# Nanobody variants against Peptidase E

The target is Peptidase E: MTAQAPTILATCGGLVPGEWSESRYGPLLVEALRLARVPATRRPRVLHVNTAGGDQRSLEGQELEAARIAGADAEHLRFFPHPNAPSLEAAVAGADVVWVSGGSVVNLLAVWRTHGFDSVLRDAWRRGVVLAGGSAGGLCWHTGGVTTSFGPTALAVADGLGLVPGSLAVHYDSDASRRPAYEAAVAGGLLAPGLALDEGTGVVYRDDGDGPVLVDIITERADGRVHRVEPGGSTPLDARLLPGISPTSDS

The starting nanobody, numbered sequentially like the target: DVQLVESGGGLVQPGGSLRLSCAASGFTFSDYNMGWFRQAPGKEREFIGALLSSGGLAYYAVSEKGRFTISRDNSKNTLYLQMNSLRPEDTAVYYCAADSSAVPGTRAEDYDYWGQGTLVTVSS

This is the structural model for those sequences.
């Protein structure tokens, strides 16, 4: 059994620097594992999907080591140069969490649609696999958002997967082009009202039978904010600070 | 019959140290993540931290950074909380709790079993 109800976690986070390792799972990625409600008698299983960055093998190495440190079992689903699994459905069915890394959301969507992976993910989500990700990997679940997929200036895209009915902006406090582009797109009706994530923040959606709704706002930074953006303006929302994660010294 | 029994509470001066223990019985201790909470008078139970059953990782509330250390001894079915540099605001009843989820919960409602608590008073 995975999550009790269909759950999506969209973030501006994921891996953080490790003490002795290059990377470890940060609090936002660990929250995806917590949302999956895996029994303590087994390890959480994470399917990492790095399509947005082109299936970078160096990132896979970091994710495998980070998963081991976190007490999780990680696998990878690739699309380049071709799918590394004979059944996309079977690959996702074995996971408690699908974690999607950032990069080009436009390229990610094009590749996924070519292979029907978008439909596979929707079915898995409805069966209780937690869908999650950072940056483009968080945006992709929404109806649209602002992206640098076409170049360094953020532009609106409105053809996201639409599992979540609103839009999303990411990197809101660290990429100065994001806020003006997003506010203009929402005010002008190009994008549905939605949420904007500062670095280190995330939002949890859950579908308890009436469609997905926002149920939690989380942060790994005390000063991280999430903003509700509507045609009339934006409103900061409070976020719950997640616990820090430390390797034990008494093992 | 599940039991968690905290001990080691008491009166301590500011700046002092205290070590709490939680003796567990009635379940397979090594299958559970274990956590510590505290409750000051008139307040909600507050997460302090948790430790994985499989070892390797501990989770701490940011406010407790560096002062508190959680450890466990699966051979003795015992969870520990080492508290250093204690302050008057650490005065509370301290509870241990057990969570059957693979990733320890951060809220009281996430935990399956609870102890009765042990009082810690930090006062000069």
């Amino acid at each position: 059994m995975t999550a009790q109800a269909p759950t999506i976690l969209a973030t501006c986070g994921g891996l953080v620097p490790g003490e002795w390792s290059e990377s470890r799972y940060g609090p936002l990625l660990v929250e995806a594992l917590r949302l999956a409600r895996v029994p303590a008698t087994r390890r959480p299983r994470v399917l990492h999907v790095n399509t947005a960055g082109g299936d970078q093998r160096s990132l896979e190495g970091q994710e495998l080591e980070a998963a081991r440190i976190a007490g999780a079992d990680a696998e990878h689903l690739r699309f380049f140069p071709h799918p590394n699994a004979p059944s996309l459905e079977a690959a996702v069915a074995g996971a408690d969490v699908v974690w999607v890394s950032g990069g080009s959301v436009v390229n990610l969507l094009a590749v996924w649609r070519t292979h029907g992976f978008d439909s596979v993910l929707r079915d898995a989500w409805r069966r209780g696999v937690v869908l999650a990700g950072g940056s483009a990997g968080g945006l992709c679940w929404h109806t649209g958002g602002v992206t640098t997929s076409f170049g360094p200036t953020a532009l609106a895209v409105a053809d996201g997967l639409g599992l979540v009915p609103g839009s999303l902006a990411v990197h809101y406090d660290s990429d100065a082009s994001r806020r003006p582009a997003y506010e203009a797109a929402v005010a002008g009706g190009l994008l549905a009202p939605g949420l904007a994530l500062d670095e280190g923040t995330g939002v949890v959606y859950r579908d308890d039978g009436d469609g997905p709704v926002l149920v939690d706002i989380i942060t790994e930074r005390a000063d991280g904010r999430v903003h509700r953006v509507e045609p009339g303006g934006s409103t900061p929302l409070d976020a719950r600070l997640l616990p820090g994660i430390s390797p034990t010294s008494d093992s | 019959d599940v039991q968690l029994v905290e001990s080691g509470g008491g009166l301590v001066q500011p700046g002092g140290s205290l070590r709490l223990s939680c003796a567990a019985s009635g379940f397979t201790f090594s299958d559970y993540n274990m956590g510590w909470f505290r409750q000051a008078p008139g307040k909600e139970r507050e997460f302090i931290g948790a430790l994985l059953s499989s070892g390797g990782l501990a989770y701490y509330a940011v406010s407790e950074k560096g002062r508190f250390t959680i450890s466990r001894d699966n051979s003795k079915n015992t969870l520990y909380l080492q508290m250093n540099s204690l302050r008057p605001e650490d005065t509370a009843v301290y509870y241990c709790a057990a969570d059957s989820s693979a990733v320890p919960g951060t809220r009281a409602e996430d935990y399956d079993y609870w102890g009765q608590g042990t009082l810690v008073t930090v006062s000069s």

Every structure here is a computed model, and every binding outcome is a prediction from those models rather than a measurement.

## The CDR3 and CDR2 loops

Q: What does P104A, in the binder's CDR3, do?

A: It is predicted to diminish binding. Pro104 makes a hydrogen bond through its backbone to target Arg34, and the alanine variant cannot be placed reliably on the target. Alanine has the same carbonyl to offer, so proline's ring may help by holding the loop in shape. The starting design remains the running best.

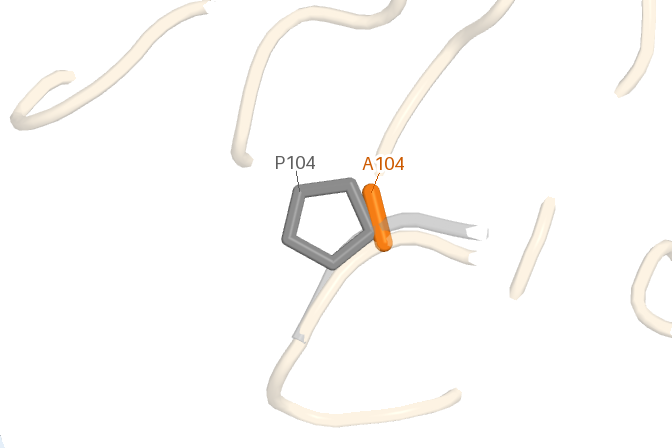
P104A is shown with the old side chain in gray and the new in orange; target residues, blue in the close-ups, are too distant to appear here. These views use one predicted model apiece and draw its polar contacts as dashes; the discussion ignores those that don't recur across predictions.

Q: How does A102W, two positions earlier, fare?

A: Predicted binding diminishes sharply, and the change is dropped. Ala102 forms a backbone-to-backbone hydrogen bond with target Val38 and nestles against Val38 and Pro44. The tryptophan variant has no dependable pose. A site that suits a methyl group probably lacks room for an indole ring.

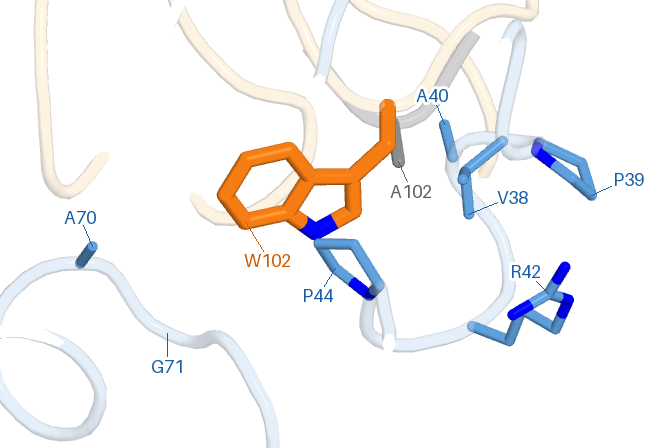
A102W is shown among target residues including Val38, Pro44 and Ala70.

Q: What about Y59I+A102L, one change in each loop?

A: The pair is predicted to diminish binding greatly and is set aside. In CDR2, Tyr59 lies against target Val30, Pro243 and Ile245. Isoleucine gives up that broad ring, while leucine adds bulk where Ala102 fits closely. Either could be responsible, and the variant's placement is too uncertain to tell.

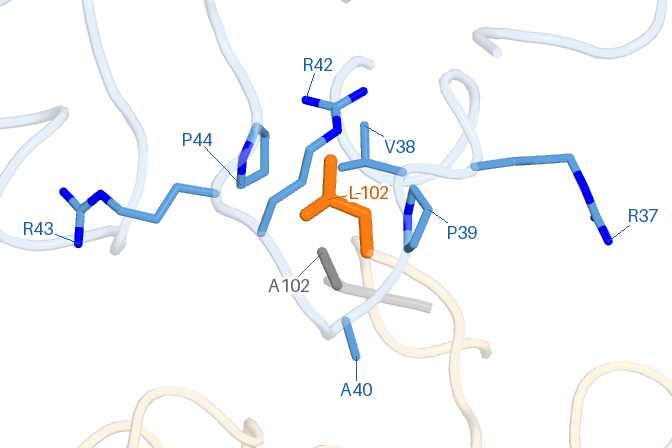
A102L is laid onto the earlier design's pose, near target Val38, Ala40 and Pro44.

Q: What happens with G56A in CDR2?

A: This change is predicted to boost binding, and it joins the running best. Glycine and alanine make the same backbone hydrogen bonds to target Thr248, while binder Leu57 and Tyr60 lose their packing against target Ile245 and Ser246, respectively. The contacts do not explain the gain, though alanine may steady the loop by restricting its backbone.

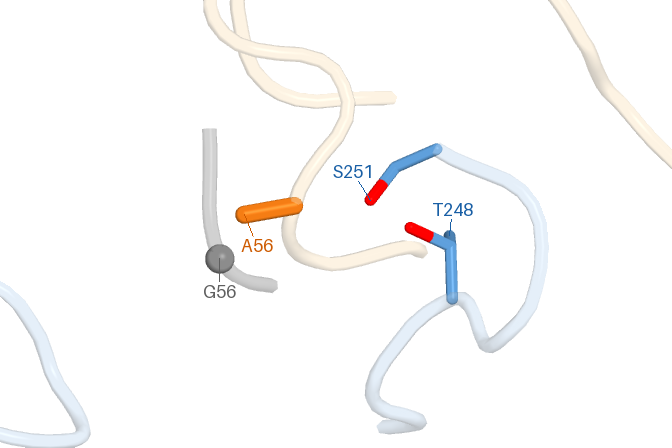
G56A is shown beside target Thr248 and Ser251.

Q: With Ala56 in place, what does Y59L+S100I do?

A: It greatly diminishes predicted binding, so neither change stays. In the running best, Tyr59 rests on target Pro243 and Ile245, and Ser100 in CDR3 pairs its backbone with that of target Ala40. The variant yields no trustworthy complex. Losing the ring, adding a branched side chain at position 100, or both could be the cause.

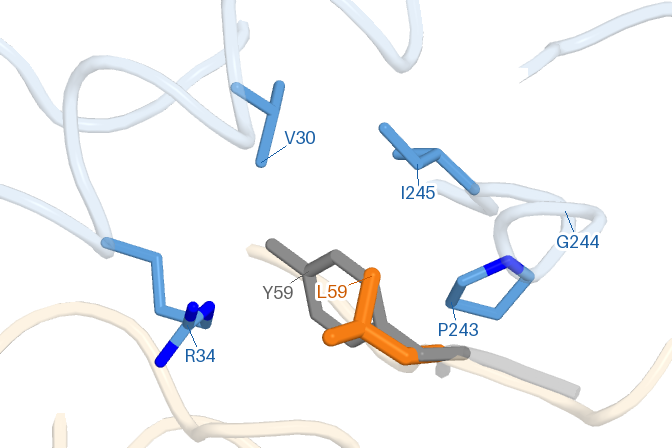
Y59L is shown with target residues including Val30, Pro243 and Ile245.

Q: How do the neighboring CDR3 changes A102L+V103D compare?

A: Binding is expected to diminish steeply, and the running best stands. Ala102 sits against target Val38 and Pro44, and binder Val103 against target Leu33 and Arg34. Aspartate might seem a partner for that arginine, but burying a charge beside a leucine is costly, and Leu102 may crowd its site. Without a reliable pose, both explanations remain tentative.

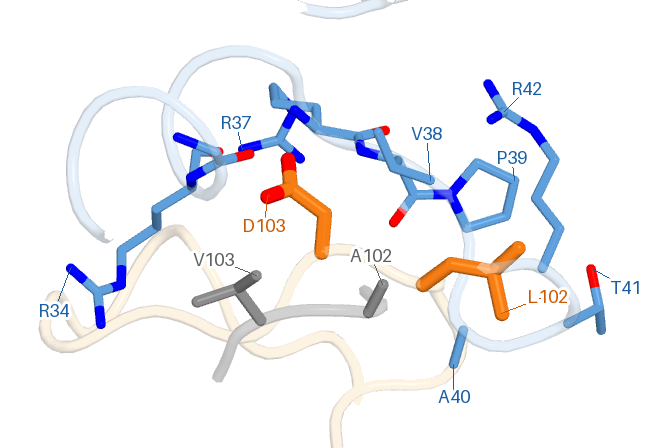
A102L+V103D is laid onto the earlier design's pose, near target Leu33, Arg34 and Val38.

Q: What comes of Y59L+S100M?

A: The models predict greatly diminished binding, and the pair is discarded. The pose is uncertain, so it is unclear whether position 59 still meets target Pro243 and Ile245, or position 100 still bonds to target Ala40. Flexible methionine fares much as branched isoleucine does, which casts suspicion on the shared Y59L without isolating it.

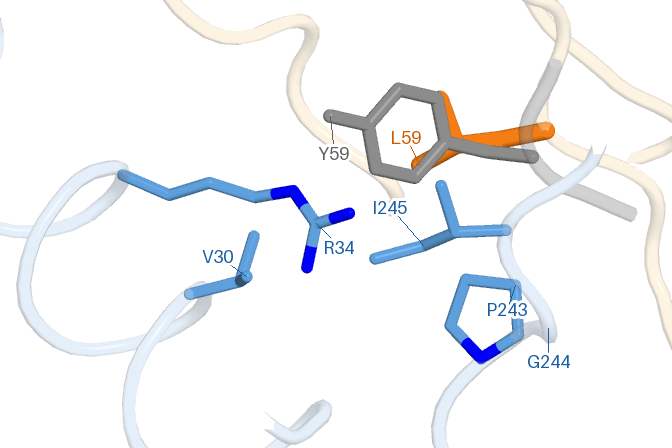
Y59L appears near target Val30, Arg34, Pro243 and Ile245.

Q: What is the effect of G55T in CDR2?

A: It is predicted to diminish binding, so Gly55 stays. The glycine backbone hydrogen-bonds to target Thr248, whereas threonine keeps no consistent contact. Binder Leu51 and Ala58 gain packing against Thr248, but the losses include Tyr59's contact with target Pro243 and a salt bridge from binder Arg107 to target Asp216. The loop may need a backbone shape that threonine adopts poorly.

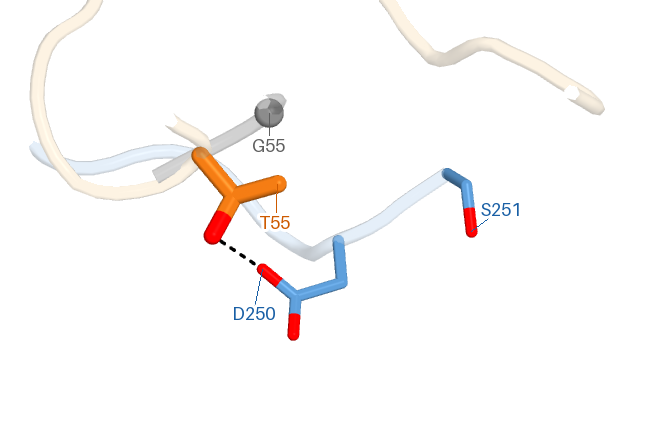
G55T is shown near target Asp250 and Ser251, with the old binder laid onto the new pose.

## Around target Arg37 and Ala40

Q: What does S101K do in CDR3?

A: Predicted binding gets a boost, and Lys101 is carried forward. Serine only grazes target Val38, Pro39 and Ala40, while lysine reaches target Met1 and Arg37. This brings two positive charges close together, and binder Asp110 loses its salt bridge to Arg37. The added packing from lysine's long carbon chain seems to outweigh those costs.

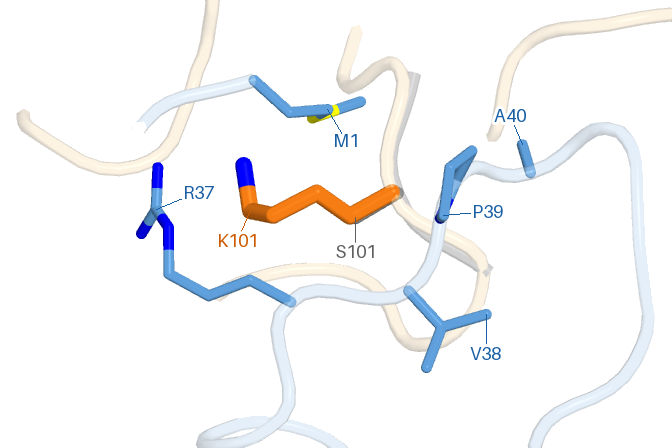
S101K is shown with target Met1 and Arg37 through Ala40.

Q: How does D31T+A58G, spanning CDR1 and CDR2, turn out?

A: Predicted binding is about the same, and the pair is not adopted. Either residue at binder position 31 only brushes target Ala40. Glycine at 58 keeps alanine's backbone hydrogen bond with target Ser246, an interaction that needs no side chain.

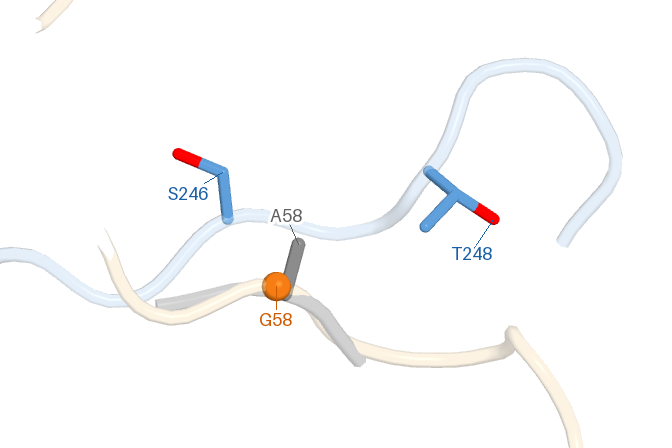
A58G is shown beside target Ser246 and Thr248.

Q: And L51I+S100N, in CDR2 and CDR3?

A: Together they are predicted to diminish binding, leaving the running best as it is. Leucine and isoleucine at 51 both skim target Thr248, and Asn100 retains the backbone bond to target Ala40. These unchanged contacts offer no explanation for the loss.

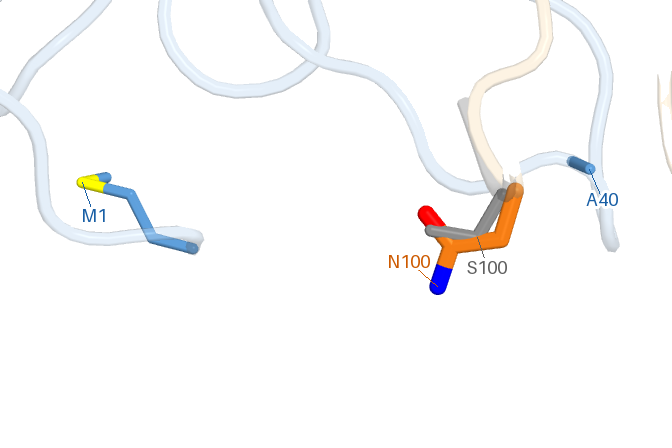
S100N is shown with target Met1 and Ala40.

## The target's helix and C-terminal strand

Q: What follows from Y59P in CDR2?

A: This change is predicted to diminish binding severely, and tyrosine is retained. Tyr59 covers target Pro243 and Ile245, whereas proline meets target Val30 in a shifted pose. Some packing appears elsewhere, but binder Gly55 and Ala56 lose their hydrogen bonds to target Thr248. Proline both removes the aromatic ring and constrains the backbone, probably disturbing how CDR2 lines up with the target strand.

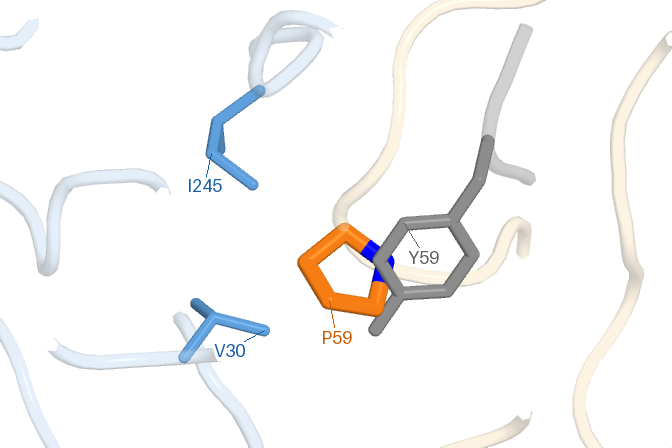
Y59P is shown near target Val30 and Ile245, with the old binder laid onto the new pose.

Q: How does V103M in CDR3 fare?

A: Modeled binding diminishes, so valine stays. Methionine keeps valine's contacts with Leu33 and Arg34 on the target helix and also reaches target Pro44, while binder Leu57 regains target Ile245. More contact is evidently not enough. Compact valine may fit with less strain, or give up less freedom than a flexible methionine.

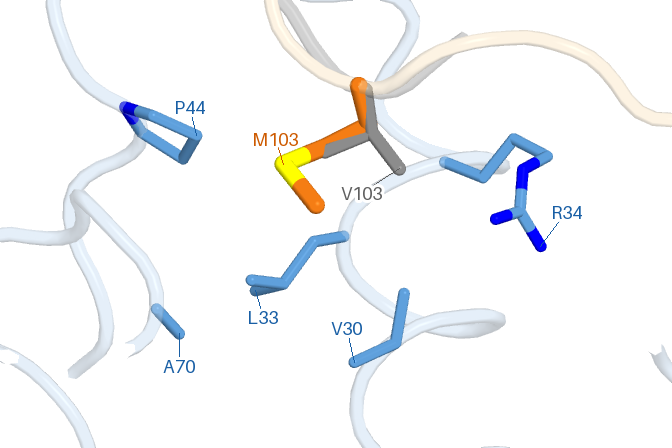
V103M is shown among target residues including Leu33, Arg34 and Pro44.

Q: What does A56G+S100D do?

A: The combination is expected to diminish binding and is left behind. Gly56 keeps the backbone-to-backbone bond with target Thr248 but loses the other hydrogen bond to that residue. Asp100 still pairs with target Ala40, and binder Tyr59 gains contact with target Val30. The result fits the earlier preference for Ala56, although aspartate may contribute too.

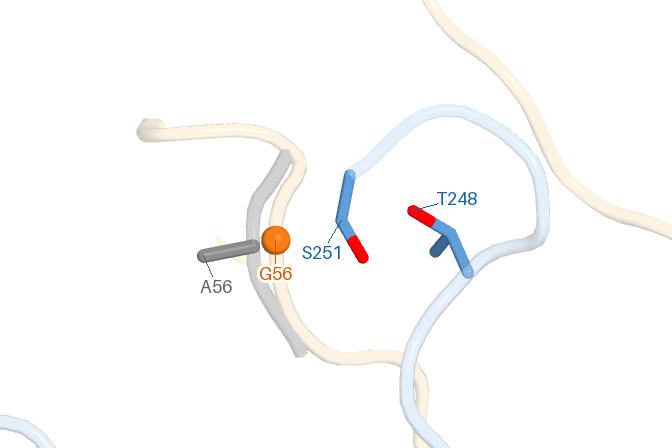
A56G is shown next to target Thr248 and Ser251.

## The target's loops

Q: What happens with S100G alone?

A: Binding is predicted to hold roughly steady, and the running best keeps serine. Glycine preserves the backbone bond to target Ala40, and binder Tyr59 again picks up target Val30. Serine's side chain therefore seems to add little, though that does not mean larger ones would fit.

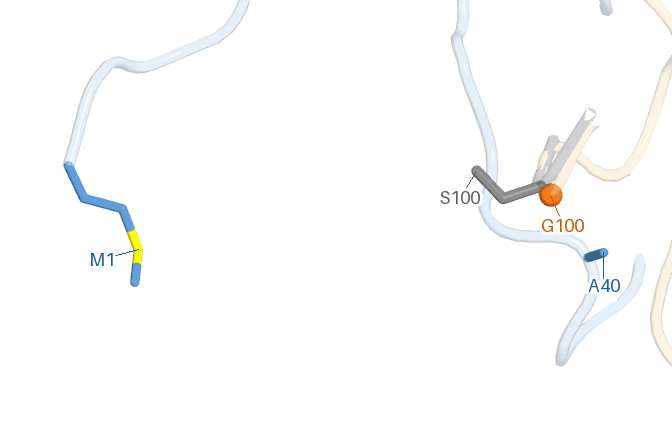
S100G appears with target Met1 and Ala40.

Q: What about N33S+S54N, in CDR1 and CDR2?

A: The pair is predicted to boost binding, and both changes enter the running best. Ser54 has only a glancing contact with target Ser251, whereas Asn54 hydrogen-bonds to the backbone of target Gly71. Binder position 33 goes from no consistent contact to a light touch on target Ala40.

Nearby, binder Ser53 gains packing and a hydrogen bond with Ala40, and binder Asp31 settles against target Thr41. In exchange, binder Phe47 loses its packing with target Pro243, and binder Pro104 and Thr106 lose contacts with target Arg34. The new bonds to the target's loops plausibly outweigh these losses, but this step cannot assign credit to either change alone.

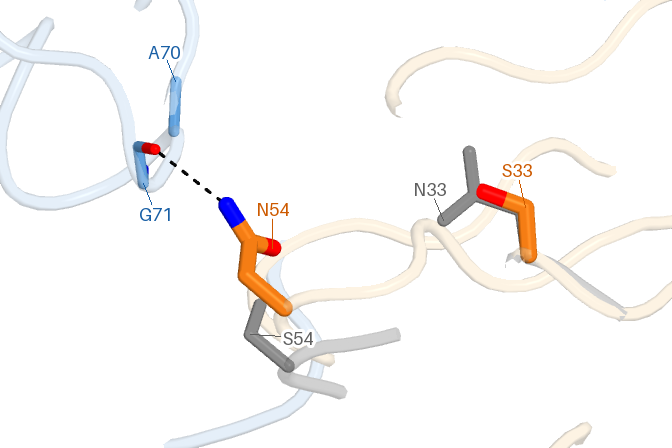
N33S+S54N is shown with target Ala70 and Gly71, with the old binder laid onto the new pose.

Q: What does K101T do in CDR3?

A: It leaves predicted binding essentially unchanged, so Lys101 remains. Threonine still leans on target Arg37, without lysine's like charge. Since both reach Arg37 and serine does not, that packing may matter more than the charge at this position.

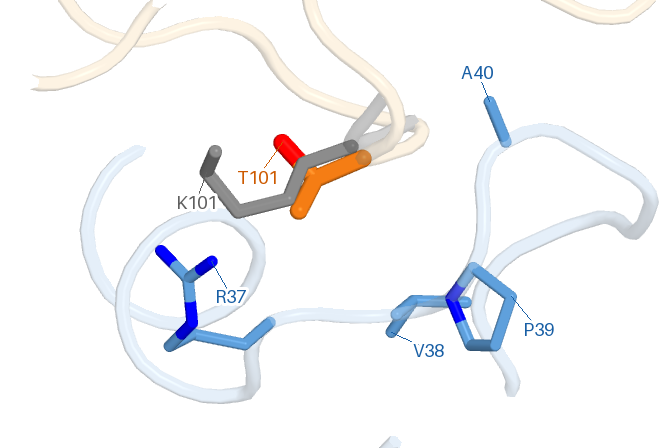
K101T is shown beside target Arg37, Val38, Pro39 and Ala40.

## The whole interface

The best design overall carries N33S+S54N+G56A+S101K. Together these changes are predicted to boost binding greatly over the start, and the interface is modeled with confidence.

Its sequence is: DVQLVESGGGLVQPGGSLRLSCAASGFTFSDYSMGWFRQAPGKEREFIGALLSNGALAYYAVSEKGRFTISRDNSKNTLYLQMNSLRPEDTAVYYCAADSKAVPGTRAEDYDYWGQGTLVTVSS

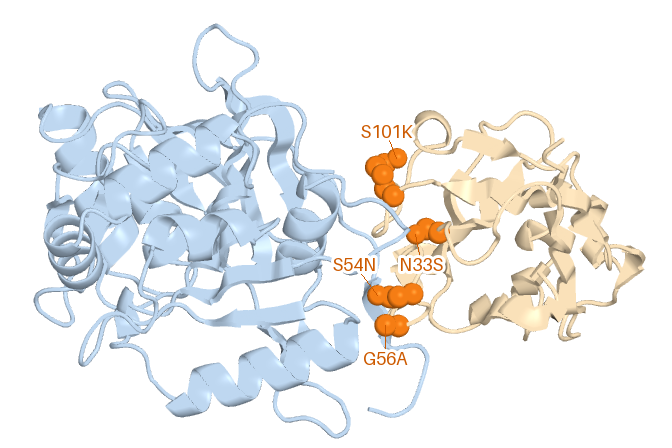
The whole final complex shows the target in pale blue and the binder in pale orange, with the side chains that differ from the start as orange spheres.

The predictions favor a binder that holds Peptidase E through two stretches of backbone pairing. Binder Ala56, Ala58 and Tyr60 bond to Thr248, Ser246 and Gly244 along the target strand, while binder Ser100 and Ala102 bond to Ala40 and Val38 in a target loop.

Along the strand, the models prefer glycine at binder position 55, alanine at 56, and an aromatic tyrosine at 59 to cover target Val30, Pro243 and Ile245. In CDR3 they favor a small residue at 100, lysine or threonine at 101 against target Arg37, alanine at 102, compact valine at 103 against the target helix, and proline at 104. The polar pair Ser33 and Asn54 is favored together, with the asparagine reaching the backbone of target Gly71.

The predictions argue most strongly against bulk at binder position 102 and proline at 59, and also against threonine at 55, methionine at 103 and alanine at 104. Aliphatic replacements for Tyr59, larger residues at 100 and aspartate at 103 look unpromising too, though they appear only alongside other changes.